# Nanobody substitutions against an AraC-family regulator

The starting design was a nanobody (VHH) modelled against an AraC-family transcriptional regulator from Vibrio ishigakensis, or possibly one domain of it. All structures and binding effects described here were computed, not measured in a laboratory.

Target: MVSNLIKESLEIGFLDRVINFIESKLESEISLPMLSQYLGVSESTVKRKLASEKHTFSELVRDKRVSRGATLLRAGRTPITQIADACGYKTAAHFSAAFKSVYGCTPKTFRRERRQP

Starting design: QVQLQESGGGSVQAGGSLTLSCAASGYTSNIVAMGWFRQAPGKENEGVAAIKVSSGSTTYADSVKGRFTISRDNAKDTVYLRMNSLKPEDTAIYYCASATIDAETNEASLYWGQGTQVTVSS

This is the structural model for those sequences.
């Protein structure tokens, strides 16, 4: 098999690499310097490339953490405080605020109503 | 390591349909894209379709656009290739592939399935 043709057919771009990094570290501290070091480019280059695809670093981190939270809320009865920790939030309050900003309701309401996104 | 298992191949008359499945197992958390390739007798391997895991963005070879649809089950590490309006020219061994990116090193890797035969008779 010719590897160049394979890579062209499975195009892996800048955003794919950023999202994969974020998703691998959702429970942990995630910072722009860490991403910059991982990608081997300056922080300004990261910001510029994300902006060209209409994203910010903080938006991507929030959206991925909240998405994991929604998955955990649907899966069972894990306490909200444990879900917040598993999504990288220091407190349930911070998780709930971020979750509400994305889903329009609190995690408690989301689980009670068993919403599907 | 990622293991890929194709299924759904077989024989069909021209104009017919088939759906291929590819299930990924093993260390699947780093998969960022999955796709299908095919190799017909006497021909080079060609990319058929690909899908990005996070965005859902799809890409198709010109020869299959409008006839084939790639999709992914969000809850599973499984991709599908729905093949409609099949032609004898679609006869090939179809291979599933996955692309991974190492979250620590940024290194990309490709993994391949064993292939499944699709035969389209006129």
């Amino acid at each position: 098999m010719v590897s160049n043709l394979i890579k062209e057919s499975l195009e892996i771009g800048f955003l794919d690499r950023v999202i994969n990094f974020i998703e691998s570290k959702l429970e942990s501290e995630i910072s722009l310097p860490m991403l910059s070091q991982y990608l081997g480019v300056s922080e300004s280059t990261v910001k510029r490339k994300l902006a060209s695809e209409k994203h910010t670093f903080s938006e991507l981190v929030r959206d991925k953490r909240v998405s994991r939270g929604a998955t955990l809320l649907r899966a069972g009865r894990t306490p909200i405080t444990q879900i917040a920790d598993a999504c990288g939030y220091k407190t349930a309050a911070h998780f709930s605020a971020a979750f509400k900003s994305v889903y329009g309701c609190t995690p408690k309401t989301f689980r009670r109503e068993r919403r599907q996104p | 390591q990622v293991q890929l298992q194709e299924s759904g191949g077989g024989s069909v008359q021209a104009g017919g349909s088939l759906t291929l499945s590819c299930a990924a197992s093993g260390y699947t958390s780093n998969i960022v894209a999955m796709g299908w390739f095919r190799q017909a007798p006497g021909k080079e391997n060609e990319g058929v379709a690909a899908i990005k895991v996070s965005s859902g963005s799809t890409t198709y070879a010109d020869s299959v656009k409008g006839r084939f649809t790639i999709s992914r089950d969000n809850a599973k590490d499984t991709v599908y290739l729905r093949m409609n309006s099949l032609k004898p020219e679609d006869t090939a061994i179809y291979y599933c592939a996955s692309a991974t990116i190492d979250a620590e090193t940024n290194e990309a890797s490709l993994y391949w399935g064993q292939g499944t035969q699709v035969t389209v008779s006129s």

Residues are numbered sequentially along each chain, without an antibody scheme.

The nanobody sat over the target's Leu10 to Gly13 loop and the neighbouring helices. Binder Val32, Phe37, Ala50, Ala99 and Ile101 gathered around target Leu10 and Ile12, while binder Leu110 and Trp112 lay against target Ile6. Salt bridges joined binder Lys52 to target Asp16 and binder Glu104 to target Lys25. In CDR3, Ile101, Asp102 and Asn106 made hydrogen bonds to target Asn20, Tyr38 and Arg17, respectively.

## Ile101 to Tyr, Asp102 to Gly and Ala103 to Pro

Per the model, changing Ile101 to Tyr, Asp102 to Gly and Ala103 to Pro probably impaired recognition of the target severely. Ile101 had rested against target Ile12 and Arg17, in a stretch that made backbone hydrogen bonds to target Asn20 and Tyr38. The variant could not be placed reliably. A large ring followed by flexible glycine and rigid proline may have reshaped CDR3, and the starting design remained the current lead.

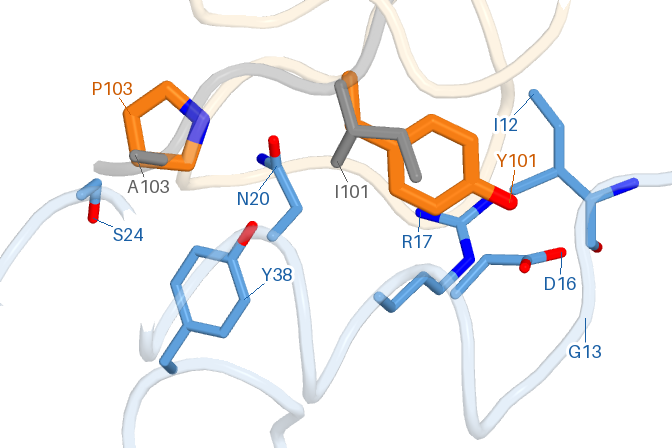
Ile101 to Tyr and Ala103 to Pro laid onto the starting pose, with old side chains in gray, new ones in orange and target residues, including Ile12, Arg17 and Asn20, in blue. Dashes in these pictures mark polar contacts in a single prediction; some don't hold up in repeat predictions, and the text doesn't count them.

## Ser55 to Thr

For the Ser55 to Thr variant, the predicted strength of binding persisted. Neither side chain at this CDR2 position touched the target steadily, so the extra methyl group presumably had little to act on. Binder Phe37 lost contact with target Ser9, and binder Leu110 with target Ile6, at no evident cost. Ser55 was retained.

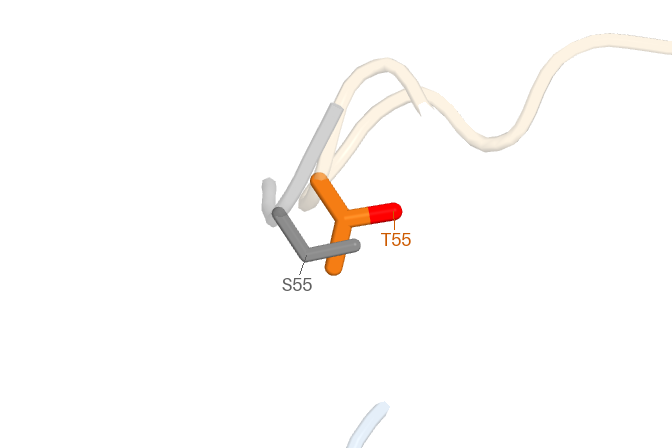
Ser55 to Thr, with no target residue near enough to be drawn.

## Ala33 to Ile, Ile101 to Val and Glu104 to Asp

With Ala33 to Ile, Ile101 to Val and Glu104 to Asp, binding was predicted to be better. In CDR1, Ala33 had only grazed target Leu10, whereas isoleucine reached both Leu10 and Ile12, a plausible hydrophobic match. Val101 kept the contacts with target Ile12, Arg17 and Asn20, and Asp104 kept the salt bridge to target Lys25.

Binder Leu110 shifted from target Ile6 to Leu10, and binder Lys52 lost its hydrogen bond to the target's Glu11 backbone. No single substitution could be credited, and all three were carried into the current lead.

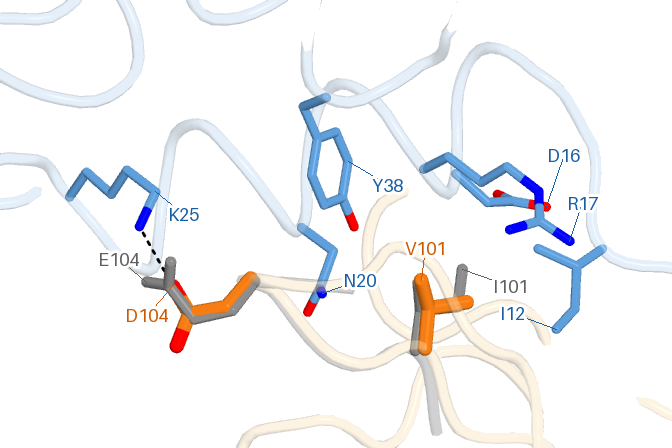
Ile101 to Val and Glu104 to Asp beside target Ile12, Arg17, Asn20 and Lys25.

## Ser54 to Lys and Thr105 to Tyr

The variant combining Ser54 to Lys and Thr105 to Tyr was predicted to bind much less strongly. Ser54 had lain against target Ile19, and Thr105 had brushed target Tyr38. Both replacements were much larger and may have crowded the interface, although there was no dependable structure to confirm this. Neither was kept.

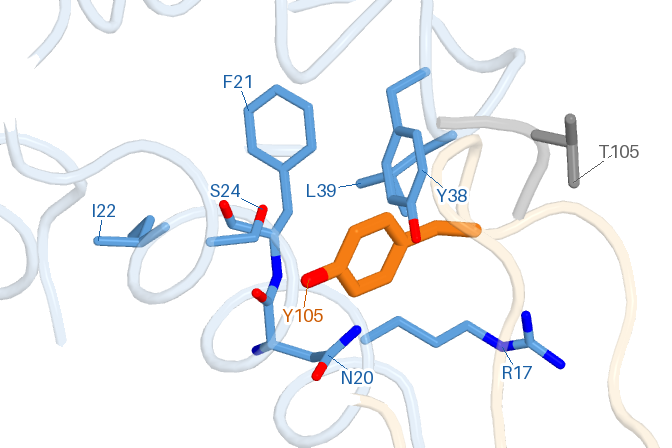
Thr105 to Tyr overlaid on the current lead's pose, near target Arg17, Phe21 and Tyr38.

## Val101 to Glu, Ala103 to Tyr and Thr105 to Met

When Val101 to Glu, Ala103 to Tyr and Thr105 to Met were applied, modelled binding weakened sharply. The binding arrangement became uncertain. Glutamate would have brought a charge to where valine met the target's hydrophobic Ile12, while the other two substitutions enlarged residues that had only skimmed the target. Either effect could have contributed, and the variant was dropped.

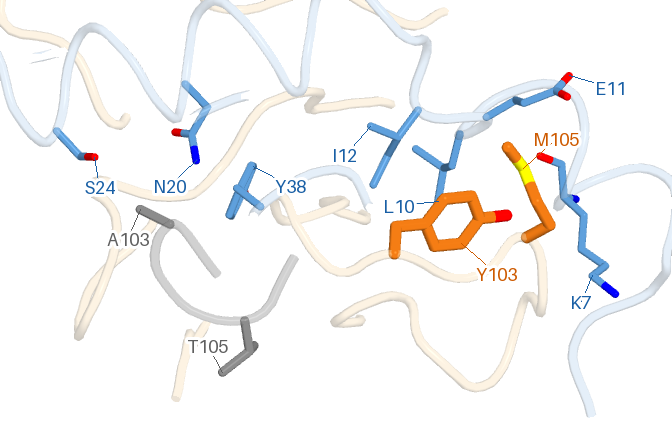
Ala103 to Tyr and Thr105 to Met overlaid on the current lead's pose, with target Leu10, Ile12, Asn20 and Tyr38.

## Asp102 to Trp

For Asp102 to Trp, the model expected binding to fall steeply. No reliable complex emerged. Asp102 had made a backbone hydrogen bond to target Tyr38, which tryptophan could in principle also make, so that contact alone did not explain the loss. The small acidic side chain may have supported the conformation of CDR3, and it stayed in place.

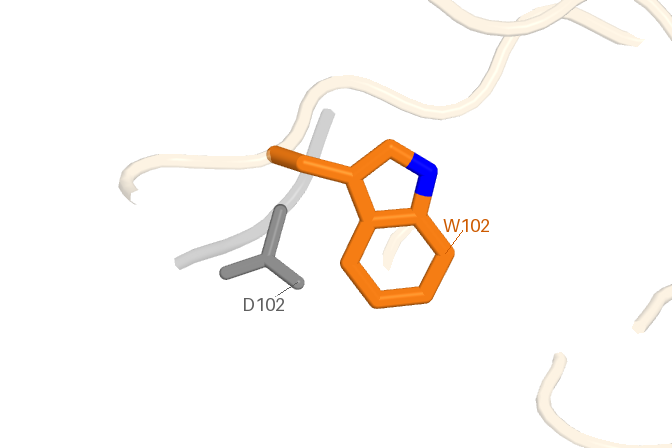
Asp102 to Trp overlaid on the current lead's pose, with no target residue near enough to be drawn.

## Ile33 to Leu

Per the model, Ile33 to Leu probably impaired recognition of the target. Leucine still met target Leu10 but no longer reached Ile12, and a new hydrogen bond from binder Asn30 to target Ser24 did not compensate. Because the two side chains are equal in size and similarly hydrophobic, the result pointed to shape: isoleucine branches closer to the backbone, which apparently suited this loop. Ile33 was retained.

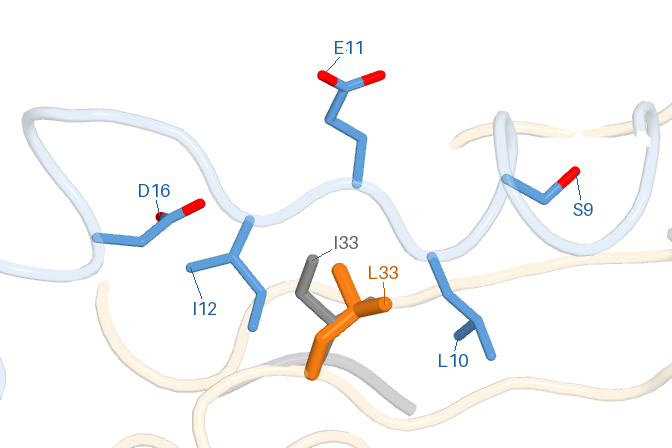
Ile33 to Leu beside target Leu10, Glu11 and Ile12.

## Asn30 to Val

For the Asn30 to Val variant, the computed strength of binding shrank greatly. Asn30 had made only glancing contact with target Asn20, and valine made no steady contact at all. Binder Ser54 also came away from target Ile19. These small changes did not account for so large a loss, though a branched hydrophobic residue might have altered the shape of CDR1. The substitution was discarded.

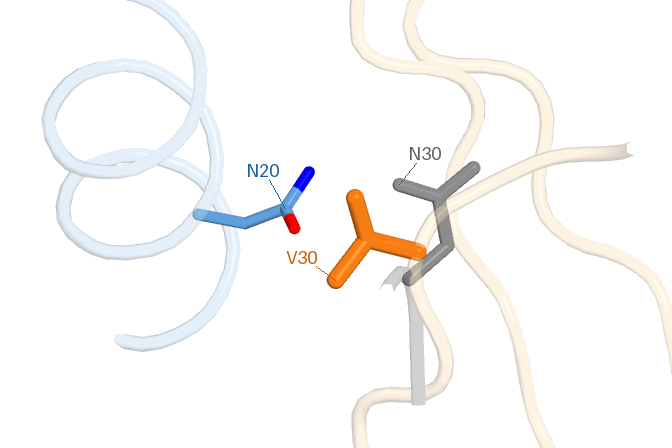
Asn30 to Val beside target Asn20.

## Ala97 to Met and Ala103 to Phe

With Ala97 to Met and Ala103 to Phe, binding was expected to be far poorer. Ala97 had lightly touched target Leu10, and Ala103 had sat just within reach of target Asn20, Phe21, Ser24, Lys25 and Tyr38. Light contact need not mean spare room, and either larger side chain may have clashed. The model found no convincing placement, and both alanines stayed.

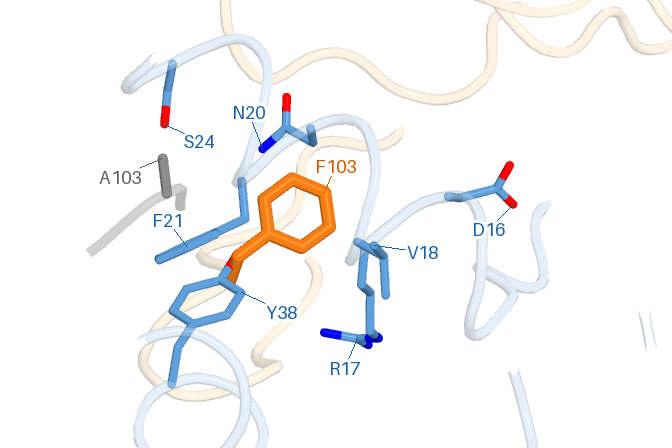
Ala103 to Phe overlaid on the current lead's pose, near target Asn20, Phe21, Ser24 and Tyr38.

## Lys52 to Phe, Ser54 to Gly and Asp102 to Tyr

The variant carrying Lys52 to Phe, Ser54 to Gly and Asp102 to Tyr was predicted to bind far less strongly. Phenylalanine could not replace the salt bridge to target Asp16, glycine removed the side chain beside target Ile19, and tyrosine added bulk where CDR3 bonded to target Tyr38. The complex was too uncertain to interpret, and the three effects could not be separated. The current lead was unchanged.

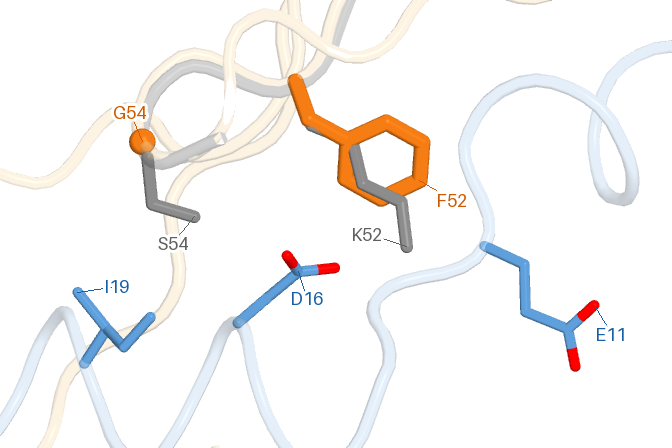
Lys52 to Phe and Ser54 to Gly overlaid on the current lead's pose, with target Glu11, Asp16 and Ile19.

## Asn30 to Gln, Ser54 to Met and Ala103 to Tyr

When Asn30 to Gln, Ser54 to Met and Ala103 to Tyr were applied, predicted binding weakened greatly. All three enlarged residues along the target helix bearing Ile19, Asn20 and Ser24, and no trustworthy complex resulted. An aromatic ring at binder position 103 was again a suspect, though it had not been tested alone. The variant was set aside.

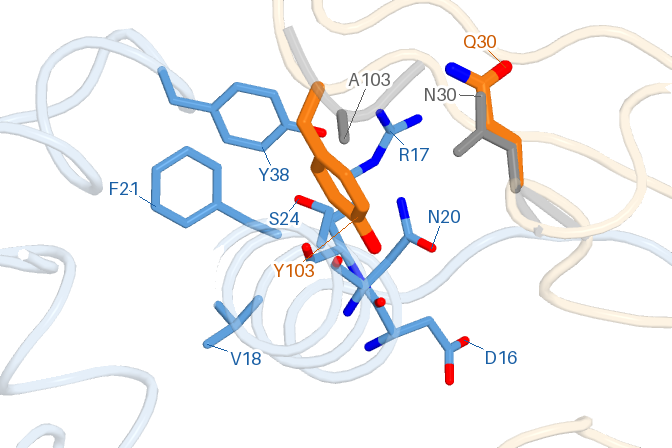
Ala103 to Tyr and Asn30 to Gln overlaid on the current lead's pose, near target Asn20, Phe21, Ser24 and Tyr38.

## Ile33 to Tyr and Val101 to Gln

For Ile33 to Tyr with Val101 to Gln, the model expected binding to fall sharply. Both original residues had touched target Ile12, and Ile33 had also covered target Leu10. A bulky phenol and a polar amide probably suited this patch less well than compact aliphatic groups, although their contacts could not be established. Neither was adopted.

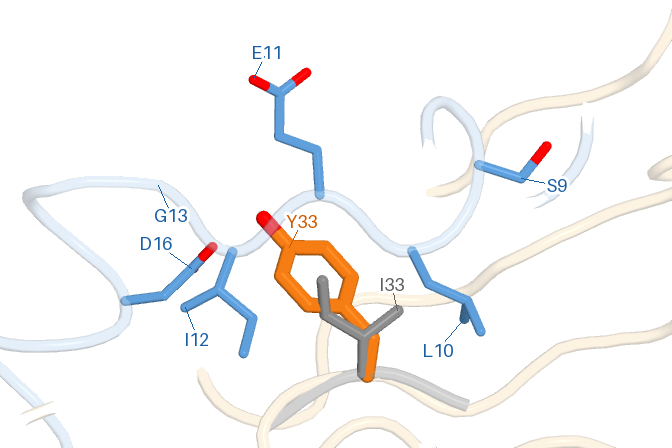
Ile33 to Tyr overlaid on the current lead's pose, beside target Leu10, Ile12 and Asp16.

## Ile33 to Glu and Thr105 to Gly

Per the model, Ile33 to Glu with Thr105 to Gly probably impaired recognition severely. The variant had no well-defined position on the target. Burying a carboxylate against target Leu10 and Ile12 would be costly, and glycine may also have loosened CDR3 near target Tyr38. The current lead stood.

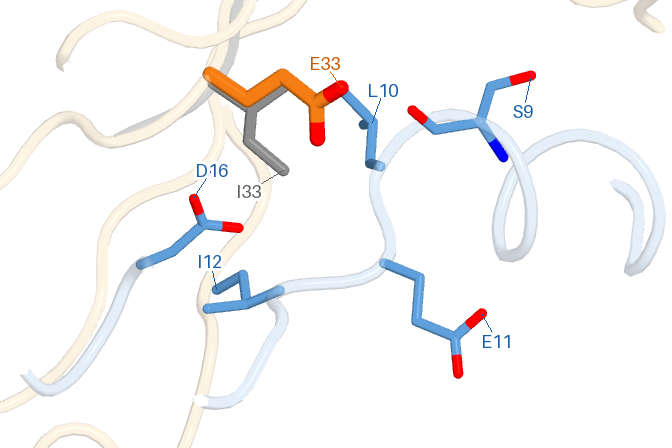
Ile33 to Glu overlaid on the current lead's pose, beside target Leu10, Glu11, Ile12 and Asp16.

## Asn30 to Ser and Ser54 to Gly

For the variant with Asn30 to Ser and Ser54 to Gly, the predicted strength of binding grew. Position 54 exchanged its packing against target Ile19 for a backbone hydrogen bond to target Lys64, perhaps because glycine gave CDR2 more freedom to turn. Ser30 made no steady contact, and binder Val101 lost contact with target Arg17. The new bond was a plausible cause, but neither substitution was tested alone. Both entered the current lead.

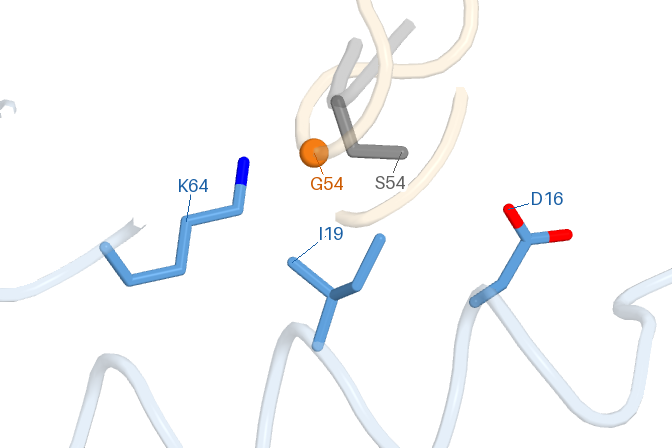
Ser54 to Gly with target Asp16, Ile19 and Lys64.

## Ala97 to Pro, Val101 to Ala and Thr105 to Val

With Ala97 to Pro, Val101 to Ala and Thr105 to Val, binding was predicted to be much poorer. Alanine offered less surface to target Ile12, proline may have distorted the base of CDR3, and valine removed a hydroxyl near target Tyr38. Without a reliable complex, these remained only possible causes, and the variant was dropped.

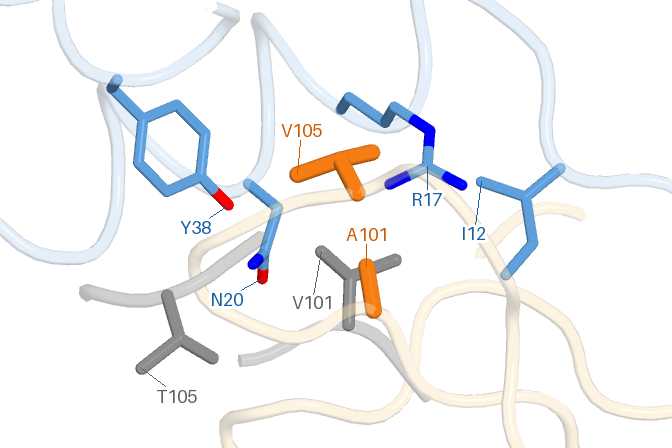
Val101 to Ala and Thr105 to Val overlaid on the current lead's pose, with target Ile12, Arg17, Asn20 and Tyr38.

## Ala50 to Val

The Ala50 to Val variant was predicted to bind about as strongly as the current lead. Valine settled against target Ser9, which alanine had only brushed, and binder Ala97 gained contact with target Leu10. Extra hydrophobic surface against a small polar serine apparently offered little, and Ala50 was retained.

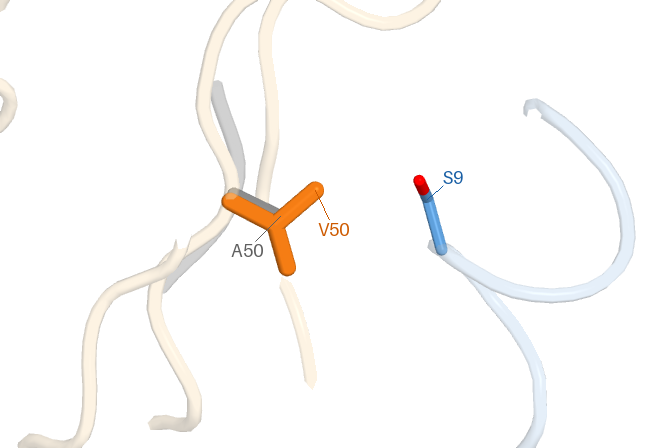
Ala50 to Val beside target Ser9.

## Leu110 to Tyr

When Leu110 to Tyr was applied, modelled binding strengthened. Leucine had rested on target Leu10 alone, whereas tyrosine spanned target Ile6, Lys7 and Ile12. Its broad ring probably suited the two isoleucines and the aliphatic part of the lysine, linking the first helix to the loop. Binder Phe37 gained contact with target Leu5, binder Asn45 moved from target Ile6 to Leu5, and binder Ala97 met target Ile6. This variant became the current lead.

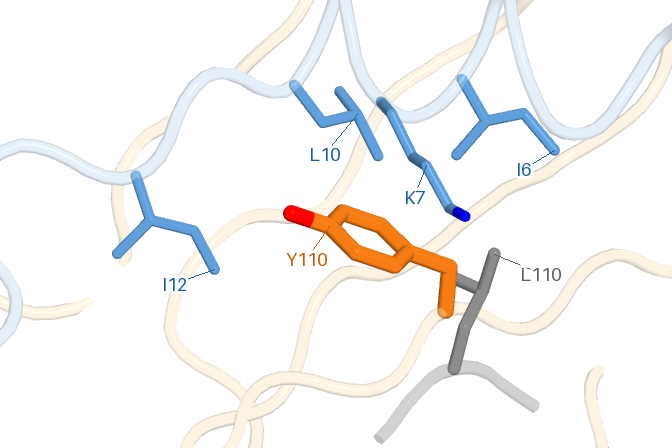
Leu110 to Tyr among target Ile6, Lys7, Leu10 and Ile12.

## Asp104 to Thr

For Asp104 to Thr, the model expected binding to hold. Threonine gave up the salt bridge to target Lys25 and only grazed target Tyr38. The bridge therefore seemed to contribute little, as is common for charge pairs that compete with water. Asp104 was retained.

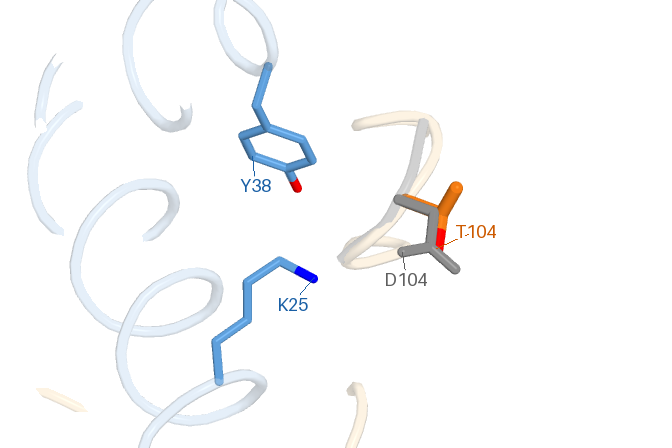
Asp104 to Thr with target Lys25 and Tyr38.

## The final design and what the target favored

The best design was the Leu110 to Tyr variant, which also carried Asn30 to Ser, Ala33 to Ile, Ser54 to Gly, Ile101 to Val and Glu104 to Asp. It was predicted to bind far better than the starting design, with a confidently modelled interface.

Final design: QVQLQESGGGSVQAGGSLTLSCAASGYTSSIVIMGWFRQAPGKENEGVAAIKVGSGSTTYADSVKGRFTISRDNAKDTVYLRMNSLKPEDTAIYYCASATVDADTNEASYYWGQGTQVTVSS

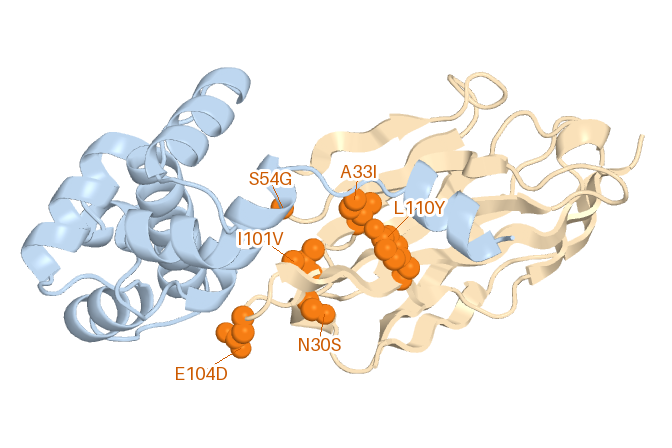
The whole final complex, with the target in pale blue, the binder in pale orange and side chains that differ from the start as orange spheres.

The predictions favored closely fitted hydrophobic cover for target Ile6, Leu10 and Ile12. On the binder, single substitutions supported isoleucine over leucine at position 33 and tyrosine over leucine at 110. Compact Val32, Ala99 and Val101 completed the cover of the target's loop, while Phe37, Asn45, Ala97 and Trp112 met its first helix.

Around that core, the favored design paired Lys52 with target Asp16 and bonded Asn106 to target Arg17 and Tyr38. Binder Gly54, Val101 and Asp102 made backbone hydrogen bonds to target Lys64, Asn20 and Tyr38, respectively. The small binder residues Ser30 and Gly54 were favored as a pair, while positions 50, 55 and 104 tolerated the modest changes tried.

The clearest things to avoid in the binder were tryptophan at 102 and valine at 30. With less certainty, because the substitutions came in combinations, the predictions also disfavored polar, charged or aromatic residues at 33 and 101, bulk or proline in place of Ala97 and Ala103, long side chains at 54, and replacement of Lys52 or Thr105.